The target is the myeloid/lymphoid or mixed-lineage leukemia protein 3 homolog.

Target sequence: GSSGSSGANCAVCDSPGDLLDQFFCTTCGQHYHGMCLDIAVTPLKRAGWQCPECKVCQNCKQSGEDSKMLVCDTCDKGYHTFCLQPVMKSVPTNGWKCKNCRICISGPSSG

Starting antibody Fv, numbered sequentially along each chain: VH: QVQLLESGAELARPGASVKLSCKASGYVNRYDNAQWVRQRPGQGLEWIGAILPVLNIKRYSQKFKGKATLTADTSSSTASMQLSSLASEDSAVYYCARSHNNDEYWGQGTSVTVSS VL: DIQMTQSPSSLSASLGGKVTITCKANQDVKKYVAWYQHKPGKGPRLLIYYASTLLSGISSRFSGSGSGRDYSFSISNLEPEDAATYYCLQKGYTADTFGGGTKLEIK

Predicted starting complex, target first:
Amino acid sequence: GSSGSSGANCAVCDSPGDLLDQFFCTTCGQHYHGMCLDIAVTPLKRAGWQCPECKVCQNCKQSGEDSKMLVCDTCDKGYHTFCLQPVMKSVPTNGWKCKNCRICISGPSSG
Amino acid sequence: QVQLLESGAELARPGASVKLSCKASGYVNRYDNAQWVRQRPGQGLEWIGAILPVLNIKRYSQKFKGKATLTADTSSSTASMQLSSLASEDSAVYYCARSHNNDEYWGQGTSVTVSS
Amino acid sequence: DIQMTQSPSSLSASLGGKVTITCKANQDVKKYVAWYQHKPGKGPRLLIYYASTLLSGISSRFSGSGSGRDYSFSISNLEPEDAATYYCLQKGYTADTFGGGTKLEIK
């Protein structure tokens, strides 16, 4: 039935819950509570979201080299350090924003 | 139908470690999680922890942090729990379960006995 | 970790009767509560999840309800096979917690 299947369970805790607190991976179809992944849920992050297993670099479209994969604090998309312009030699320790998210601070939705 | 093959009963001395395993047979969803529960003699069920193997995400009861270490291998459909620094109060029946979207499969339990 | 207070710790009831078991959490748990049956020599069996959703294949004689901190579980039209220990389980983001259990005897 539609009511019983509309809120698929989070793969981590195997509980349904508030859909506004969940991510849906567009690649594997699994649901995850943001709290179960320690990722804050925002509309920008939810758009086209990929889970940590499915996440690929937005520049080269490949997974792998996870130690060199940066994840944007704002949109949660992945970028290999060696795919950036300019190339980054090391992973920042204090968070990172991709080029697209650094530019859009004053947009209409930011208020 | 999924069946769980559990490792056999363990007899251990205080201070030792044991490793319990739980292997699923039959079709297993790649996104199954695995959980561990124990029951001491005359006591109720205690939740120990769970692991989501595909992401290697682990959850532990605060009581069992430092006591239990969960691991899993998705290619062999095996979840394992190592219990360290065993004491007499760790003597119990330990159950494993696998689940995805509330389809749960439980083992019959593995006895661990800690004696001097 | 959440604390779950389950009551009663034991109870005895007649065939065909009805029993109700309760669990109270020490904070709002947003219906993330499941109910399990456990019989000696067997693994636990999930009956109800998300406070009130009956697992497929489980008799409609079992039911659950509640919200916030307060949750109830009932068995109607008791049968001899219902003799078991029943547990609530709070399912949390970082850890789950069982209630203390209720041993049900059928007279």
């Amino acid at each position: 039935g539609s009511s019983g299947s509309s809120g698929a369970n989070c793969a981590v805790c195997d509980s349904p819950g508030d859909l506004l607190d969940q991510f849906f991976c567009t690649t594997c179809g699994q649901h995850y509570h943001g709290m179960c992944l320690d990722i804050a849920v925002t509309p920008l992050k939810r758009a086209g979201w990929q889970c940590p297993e499915c996440k690929v670099c937005q520049n080269c479209k490949q997974s792998g080299e996870d130690s060199k994969m940066l994840v944007c604090d704002t949109c949660d998309k992945g970028y290999h350090t060696f795919c950036l312009q300019p190339v980054m030699k090391s992973v920042p320790t204090n968070g990172w924003k991709c080029k697209n998210c650094r530019i859009c601070i004053s947009g209409p939705s930011s208020g | 139908q999924v069946q769980l093959l559990e490792s056999g009963a363990e007899l251990a001395r205080p201070g030792a470690s044991v490793k319990l395993s739980c292997k699923a047979s039959g079709y297993v969803n790649r996104y199954d999680n695995a959980q561990w529960v124990r029951q001491r003699p005359g006591q109720g069920l205690e939740w120990i922890g769970a692991i989501l193997p595909v992401l290697n995400i682990k959850r532990y009861s605060q009581k069992f942090k430092g006591k239990a270490t969960l691991t899993a291998d998705t290619s062999s459909s095996t979840a394992s729990m190592q219990l360290s620094s065993l004491a007499s109060e760790d003597s119990a029946v330990y159950y494993c379960a696998r689940s995805h979207n509330n389809d749960e499969y439980w083992g019959q339990g593995t006895s661990v006995t800690v004696s001097s | 970790d959440i604390q779950m207070t389950q009551s009663p710790s034991s109870l005895s009831a007649s065939l065909g009767g009805k029993v109700t078991i309760t669990c109270k959490a020490n904070q709002d748990v947003k219906k993330y509560v499941a109910w399990y049956q456990h019989k000696p020599g067997k693994g636990p069996r999930l009956l109800i999840y998300y406070a009130s959703t009956l697992l497929s294949g489980i008799s409609s004689r079992f039911s659950g309800s509640g919200s916030g901190r307060d949750y109830s579980f009932s068995i109607s039209n008791l049968e001899p096979e219902d003799a078991a220990t029943y547990y609530c389980l709070q399912k949390g983001y970082t850890a789950d917690t069982f209630g203390g259990g209720t041993k049900l005897e059928i007279k």

All structures and binding outcomes here are model predictions, so experiments could show something different.

## Round 1

What does heavy p.Leu52Ile do? Predicted binding is far weaker, and the starting design stays. Leu52, in CDR-H2, rests against target Ala11 and Val12, whereas the variant cannot be placed reliably. Isoleucine is just as hydrophobic but branches nearer the backbone, so the trouble is probably shape.

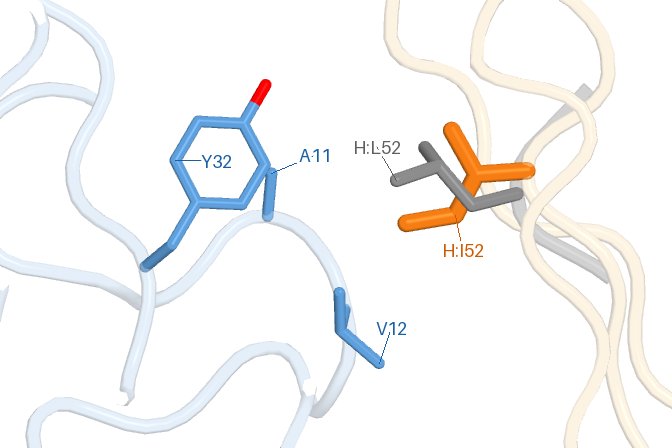
Heavy p.Leu52Ile near target Ala11, Val12 and Tyr32, with the old side chain gray, the new orange and target residues blue. Only one of the repeated predictions is pictured each time, with dashes for its possible hydrogen bonds; some don't hold up in repeat predictions, and the text doesn't count them.

## Round 2

How does light p.Tyr50Gln fare? It is superior by the score and becomes the working design. In CDR-L2, glutamine keeps tyrosine's contact with target Pro16 and adds a hydrogen bond to the Gly17 backbone. Light Tyr32 also gains contact with target Asp18, including a backbone hydrogen bond. A flexible amide seems to suit this loop's exposed backbone.

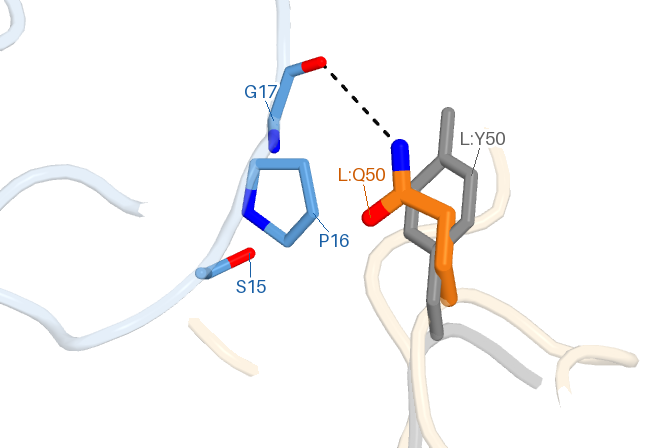
Light p.Tyr50Gln beside target Ser15, Pro16 and Gly17.

## Round 3

What follows from heavy p.Leu55Phe + heavy p.Arg59Gln + light p.Tyr93Ser? The variant is far inferior by the score and is dropped. Heavy Leu55 lies against target Tyr32, Pro52 and Glu53, heavy Arg59 against Val12 and Cys13, and light Tyr93 against His33, Met35 and Cys36. With all three replaced, no dependable complex emerges, and the blame cannot be divided.

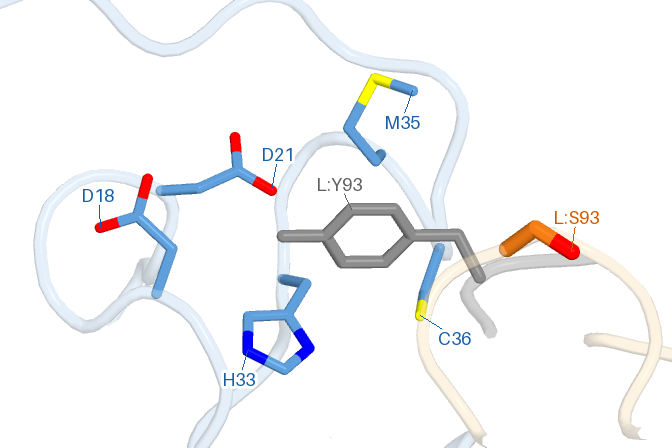
Light p.Tyr93Ser, overlaid on the earlier pose, near target His33, Met35 and Cys36.

## Round 4

What happens with heavy p.Asn102Ser + light p.Tyr32Asp? Predicted binding strengthens, and both mutations carry forward. In CDR-H3, serine preserves asparagine's hydrogen bond to target Asn9 and its backbone bond to Asp14. In CDR-L1, aspartate trades tyrosine's contacts with target Gly17 and Asp18 for a hydrogen bond to Ser15. Small polar groups appear to fit here, though either change could supply the gain.

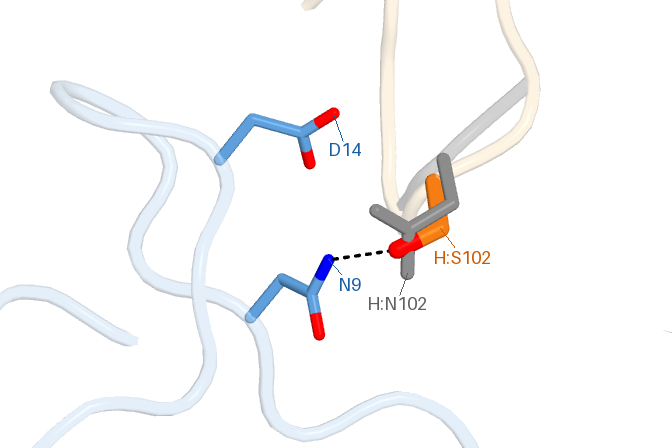
Heavy p.Asn102Ser with target Asn9 and Asp14.

## Round 5

How does heavy p.Tyr31His + heavy p.Leu52Tyr compare? The pair is superior by the score and joins the working design. His31, in CDR-H1, keeps target Gln30 but releases Cys28. Tyr52 still covers target Ala11 and Val12 and now both touches and hydrogen-bonds to target Tyr32, while heavy Arg59 loses Val12. A ring tipped with a hydroxyl plausibly suits this mixed surface, although its effect is not isolated.

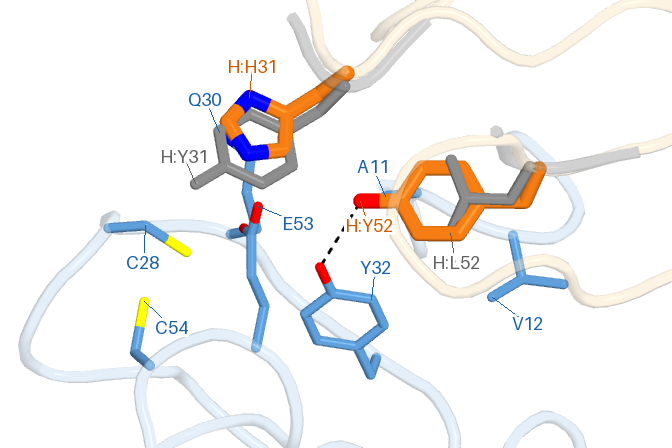
Heavy p.Tyr31His + heavy p.Leu52Tyr near target Ala11, Val12, Cys28, Gln30 and Tyr32.

## Round 6

What is the effect of light p.Tyr93Glu? Predicted binding becomes much weaker, so tyrosine stays. Its ring in CDR-L3 covers target His33, Met35 and Cys36, and the glutamate variant finds no convincing position. Losing that broad surface is a likely cause, perhaps compounded by negative charge near target Asp18 and Asp21.

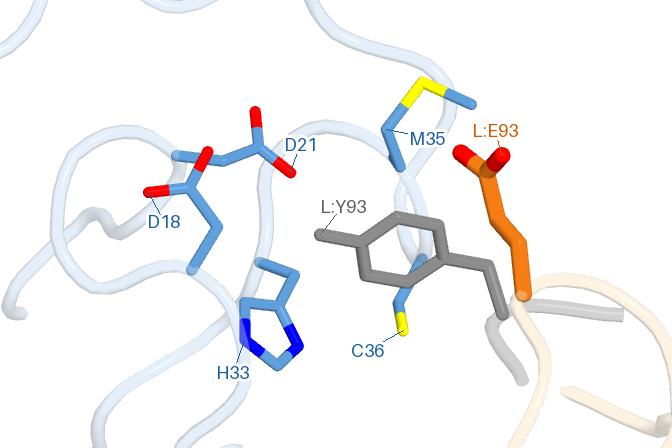
Light p.Tyr93Glu, overlaid on the earlier pose, near target Asp18, Asp21, His33, Met35 and Cys36.

## Round 7

Where does heavy p.Tyr52Leu + heavy p.Ser99Ile + heavy p.Asp103Thr land? It is inferior by the score and is set aside. Leu52 keeps target Ala11 and Val12 but loses Tyr32. Ile99 merely touches target Asp14, to which serine hydrogen-bonds, and heavy position 103 makes no lasting contact either way. Heavy His31 picks up target Cys28, but heavy Asn33 loses its bond to the Val12 backbone. The missing hydrogen bonds may explain the decline.

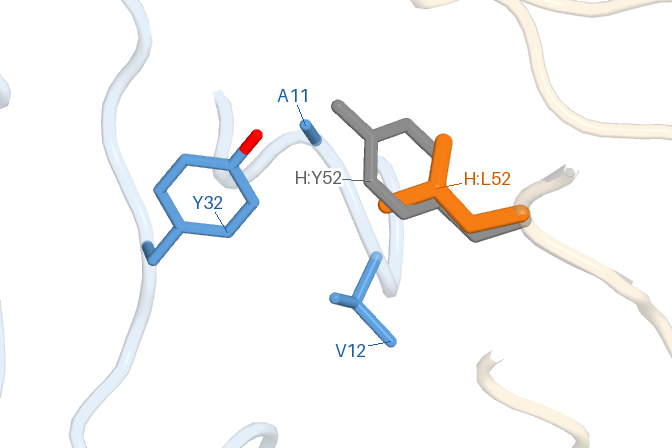
Heavy p.Tyr52Leu with target Ala11, Val12 and Tyr32.

## Round 8

And heavy p.Tyr52Leu + heavy p.Asn101Gln? Predicted binding is weaker, leaving the working design unchanged. Gln101 retains its backbone bond to target Asp14 and reaches Asn9, touching it and hydrogen-bonding to its backbone. Heavy Arg59 also regains target Val12. Yet Leu52 again forfeits target Tyr32, which suggests that this contact matters more than those additions.

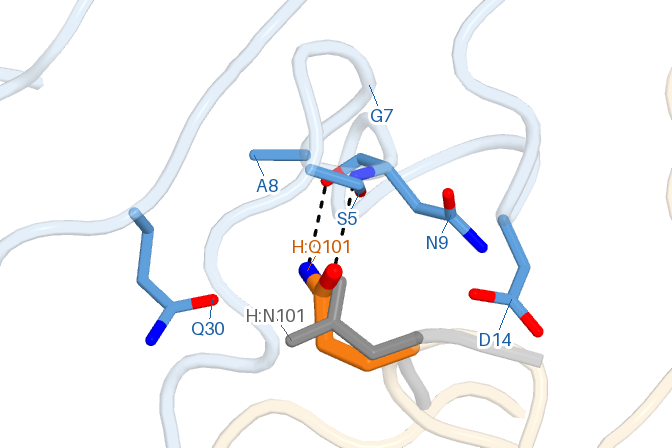
Heavy p.Asn101Gln near target Gly7, Asn9 and Asp14.

## Round 9

What comes of heavy p.Tyr52Thr + heavy p.Ser99Leu + light p.Tyr93Ile? By the score it is greatly inferior, and none is kept. The binding arrangement becomes uncertain. Two rings that cover target surface give way to shorter, branched side chains, and leucine cannot replace heavy Ser99's hydrogen bond to target Asp14. Any of these could contribute.

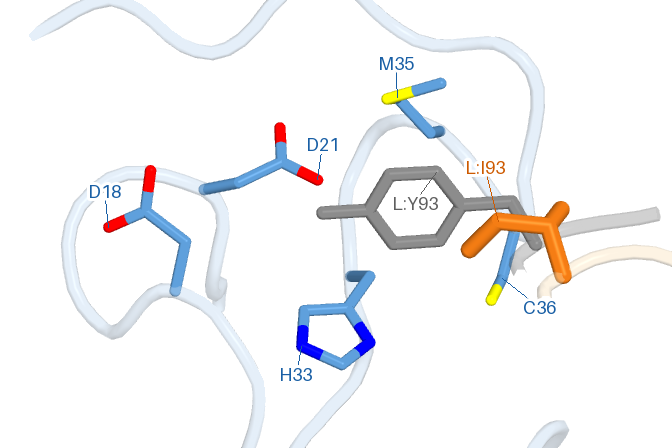
Light p.Tyr93Ile near target His33, Met35 and Cys36.

## Round 10

How does the design respond to light p.Lys91His + light p.Tyr93Gly? Predicted binding is far weaker, and both are discarded. Lys91 hydrogen-bonds to the target Cys13 backbone and touches Ser15. Histidine has less reach, while glycine removes the ring covering target His33, Met35 and Cys36. The modelled complex is too uncertain to show which matters more.

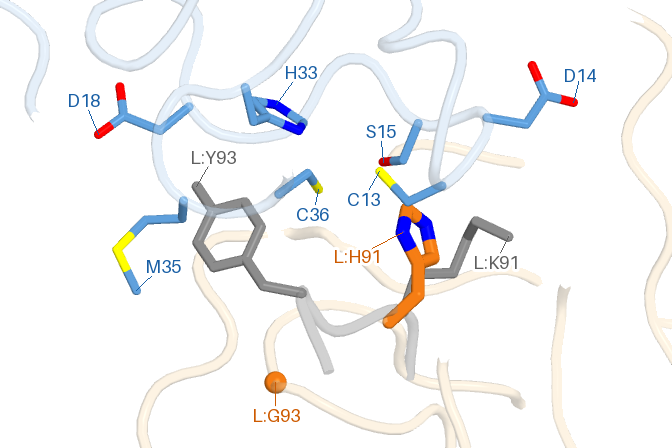
Light p.Lys91His + light p.Tyr93Gly, overlaid on the earlier pose, near target Cys13, Ser15, His33 and Met35.

## Round 11

What about heavy p.Asp32Ser + heavy p.Glu104Gln + light p.Lys31Glu? The variant is superior by the score, and all three enter the working design. None of the new residues touches the target consistently. However, heavy Glu104 sits close to the like-charged target Asp14, so a neutral amide may relieve repulsion. Light Gln50 also recovers its bond to the target Gly17 backbone, which had lapsed. No single mutation can be credited.

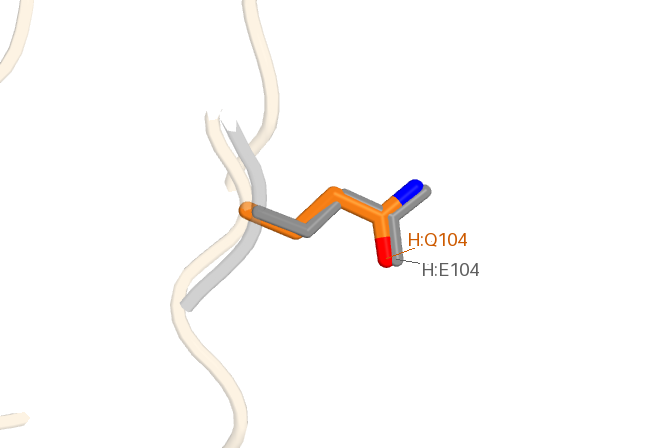
Heavy p.Glu104Gln, with no target residue close enough to draw.

## Round 12

What does heavy p.Asn33Leu + heavy p.His100Asn bring? Much weaker predicted binding rules it out. Leu33 touches target Cys13 and Asp14 but cannot make asparagine's hydrogen bond to the Val12 backbone. Asn100 only grazes target Asp14 and Gln30, losing histidine's bond to Gln30. Although heavy His31 gains target Cys28, light Tyr49, Gln50 and Tyr93 lose contacts with target Pro16, Gly17 and Asp21, respectively. The two original residues may help seat both chains.

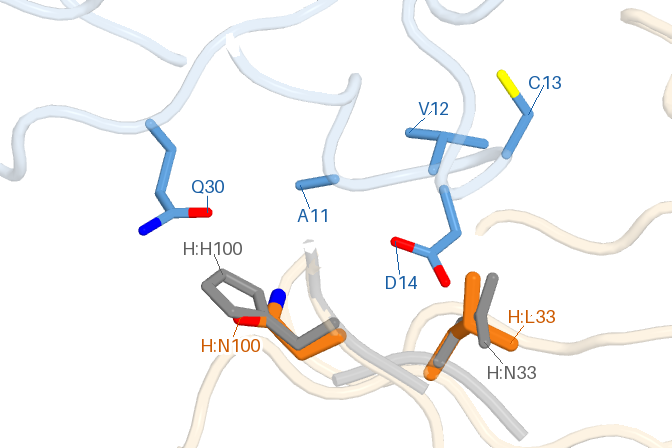
Heavy p.Asn33Leu + heavy p.His100Asn near target Val12, Cys13, Asp14 and Gln30.

## Round 13

How does heavy p.Tyr52Asp + heavy p.Leu55Val + heavy p.Arg59Lys perform? It proves far inferior by the score and goes no further. No trustworthy placement results. Aspartate brings charge to the nonpolar target Ala11 and Val12, valine shortens the side chain meeting target Tyr32, Pro52 and Glu53, and lysine alters the one touching Cys13. Together they probably undo the fit of CDR-H2.

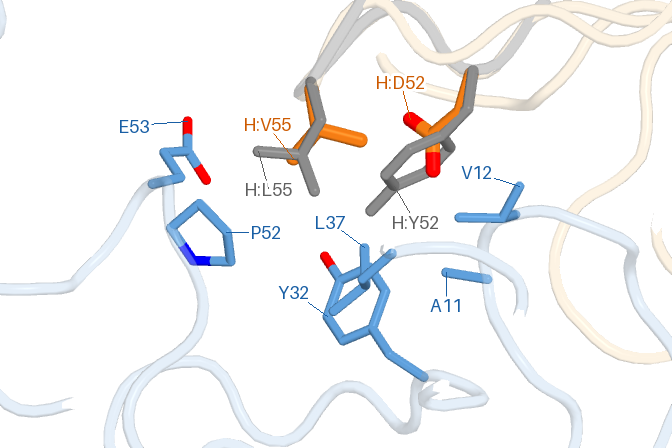
Heavy p.Tyr52Asp + heavy p.Leu55Val, overlaid on the earlier pose, near target Val12, Tyr32, Pro52 and Glu53.

## Round 14

What results from heavy p.Arg30Phe + heavy p.Asn101Thr + light p.Asp32Asn? Predicted binding weakens sharply, and the working design stands. Phenylalanine cannot form heavy Arg30's salt bridge with target Glu53, a plausible cause. The other mutations could disturb heavy Asn101's backbone bond to target Asp14 and light Asp32's bond to Ser15, but the variant has no reliable structure to inspect.

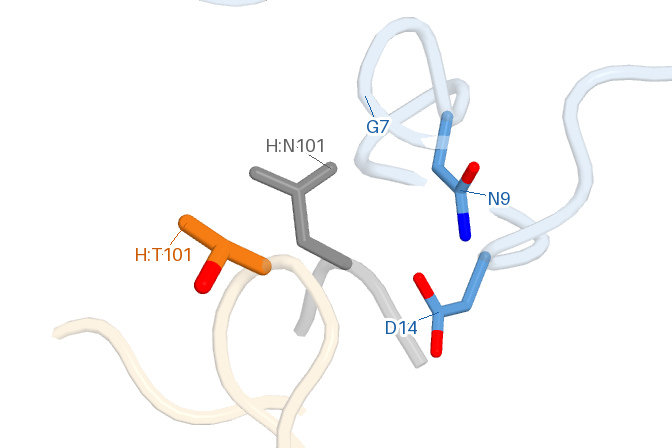
Heavy p.Asn101Thr, overlaid on the earlier pose, near target Gly7, Asn9 and Asp14.

## Round 15

How does heavy p.Arg30Lys + light p.Gln50Ser turn out? It is much inferior by the score and is not retained. The model no longer settles on a complex. Lysine keeps the charge but may miss arginine's geometry at target Glu53, and serine may be too short for glutamine's contacts with target Pro16 and Gly17.

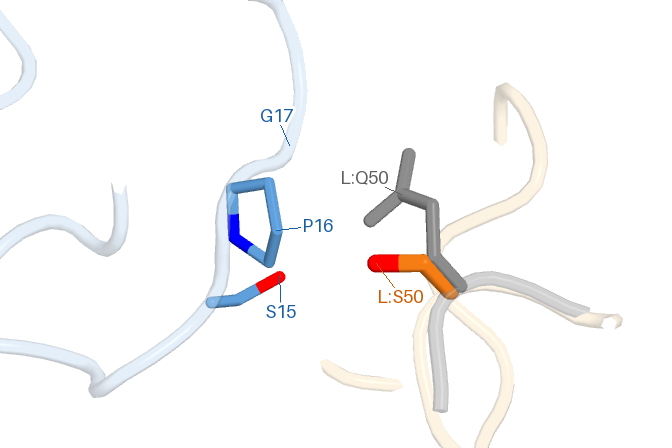
Light p.Gln50Ser, overlaid on the earlier pose, beside target Ser15, Pro16 and Gly17.

## Round 16

What changes with heavy p.Ile57Pro + heavy p.Ser102Gly? Predicted binding is far weaker, so neither stays. Pro57 still touches target Val12, but Gly102 only brushes Asn9 and Asp14, losing both of serine's hydrogen bonds. Heavy Leu55 gains target Leu37, while heavy His100, light Tyr49 and light Gln50 lose contacts with target Gln30, Pro16 and Gly17, respectively. Proline's rigidity or glycine's flexibility may reshape the loops.

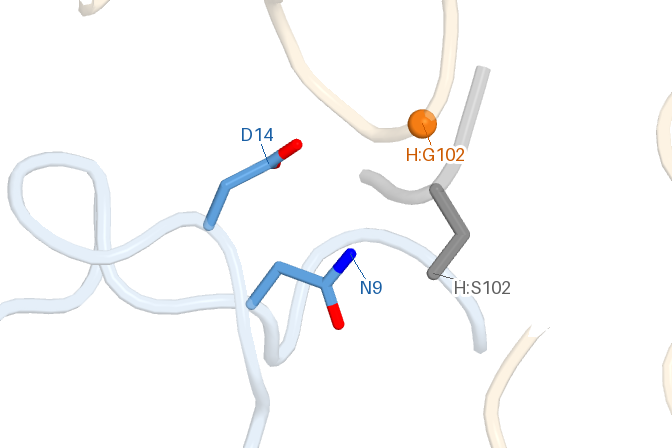
Heavy p.Ser102Gly with target Asn9 and Asp14.

## Design lessons

The best design combines the mutations of rounds 2, 4, 5 and 11. It is far superior to the start by the score, with a confidently predicted interface.

Final sequence: VH: QVQLLESGAELARPGASVKLSCKASGYVNRHSNAQWVRQRPGQGLEWIGAIYPVLNIKRYSQKFKGKATLTADTSSSTASMQLSSLASEDSAVYYCARSHNSDQYWGQGTSVTVSS VL: DIQMTQSPSSLSASLGGKVTITCKANQDVKEDVAWYQHKPGKGPRLLIYQASTLLSGISSRFSGSGSGRDYSFSISNLEPEDAATYYCLQKGYTADTFGGGTKLEIK

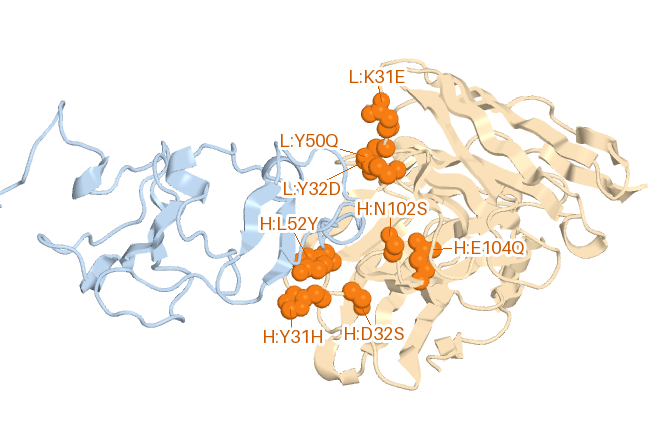
The final complex, with the target pale blue, the binder pale orange and side chains that differ from the start as orange spheres.

The predictions favor tyrosine at light 93, covering target His33, Met35 and Cys36, and at heavy 52, spanning target Ala11, Val12 and Tyr32. Nonpolar heavy Val54, Leu55 and Ile57 extend the latter patch, and heavy Arg30 pairs with target Glu53.

Elsewhere, they favor well-placed hydrogen-bonding groups. Heavy Ser99 and the backbones of heavy Asn101 and Ser102 engage target Asp14, while heavy Asn33 and His100 hold Val12 and Gln30. Light Lys91, Asp32 and Gln50 follow the target loop at Cys13, Ser15 and Gly17.

The clearest changes to avoid, each tested alone, are isoleucine at heavy 52 and glutamate at light 93. The combined mutations argue more tentatively against replacing heavy Arg30, exchanging hydrogen-bonding residues for hydrophobic ones or glycine, and leaving an acidic side chain near target Asp14.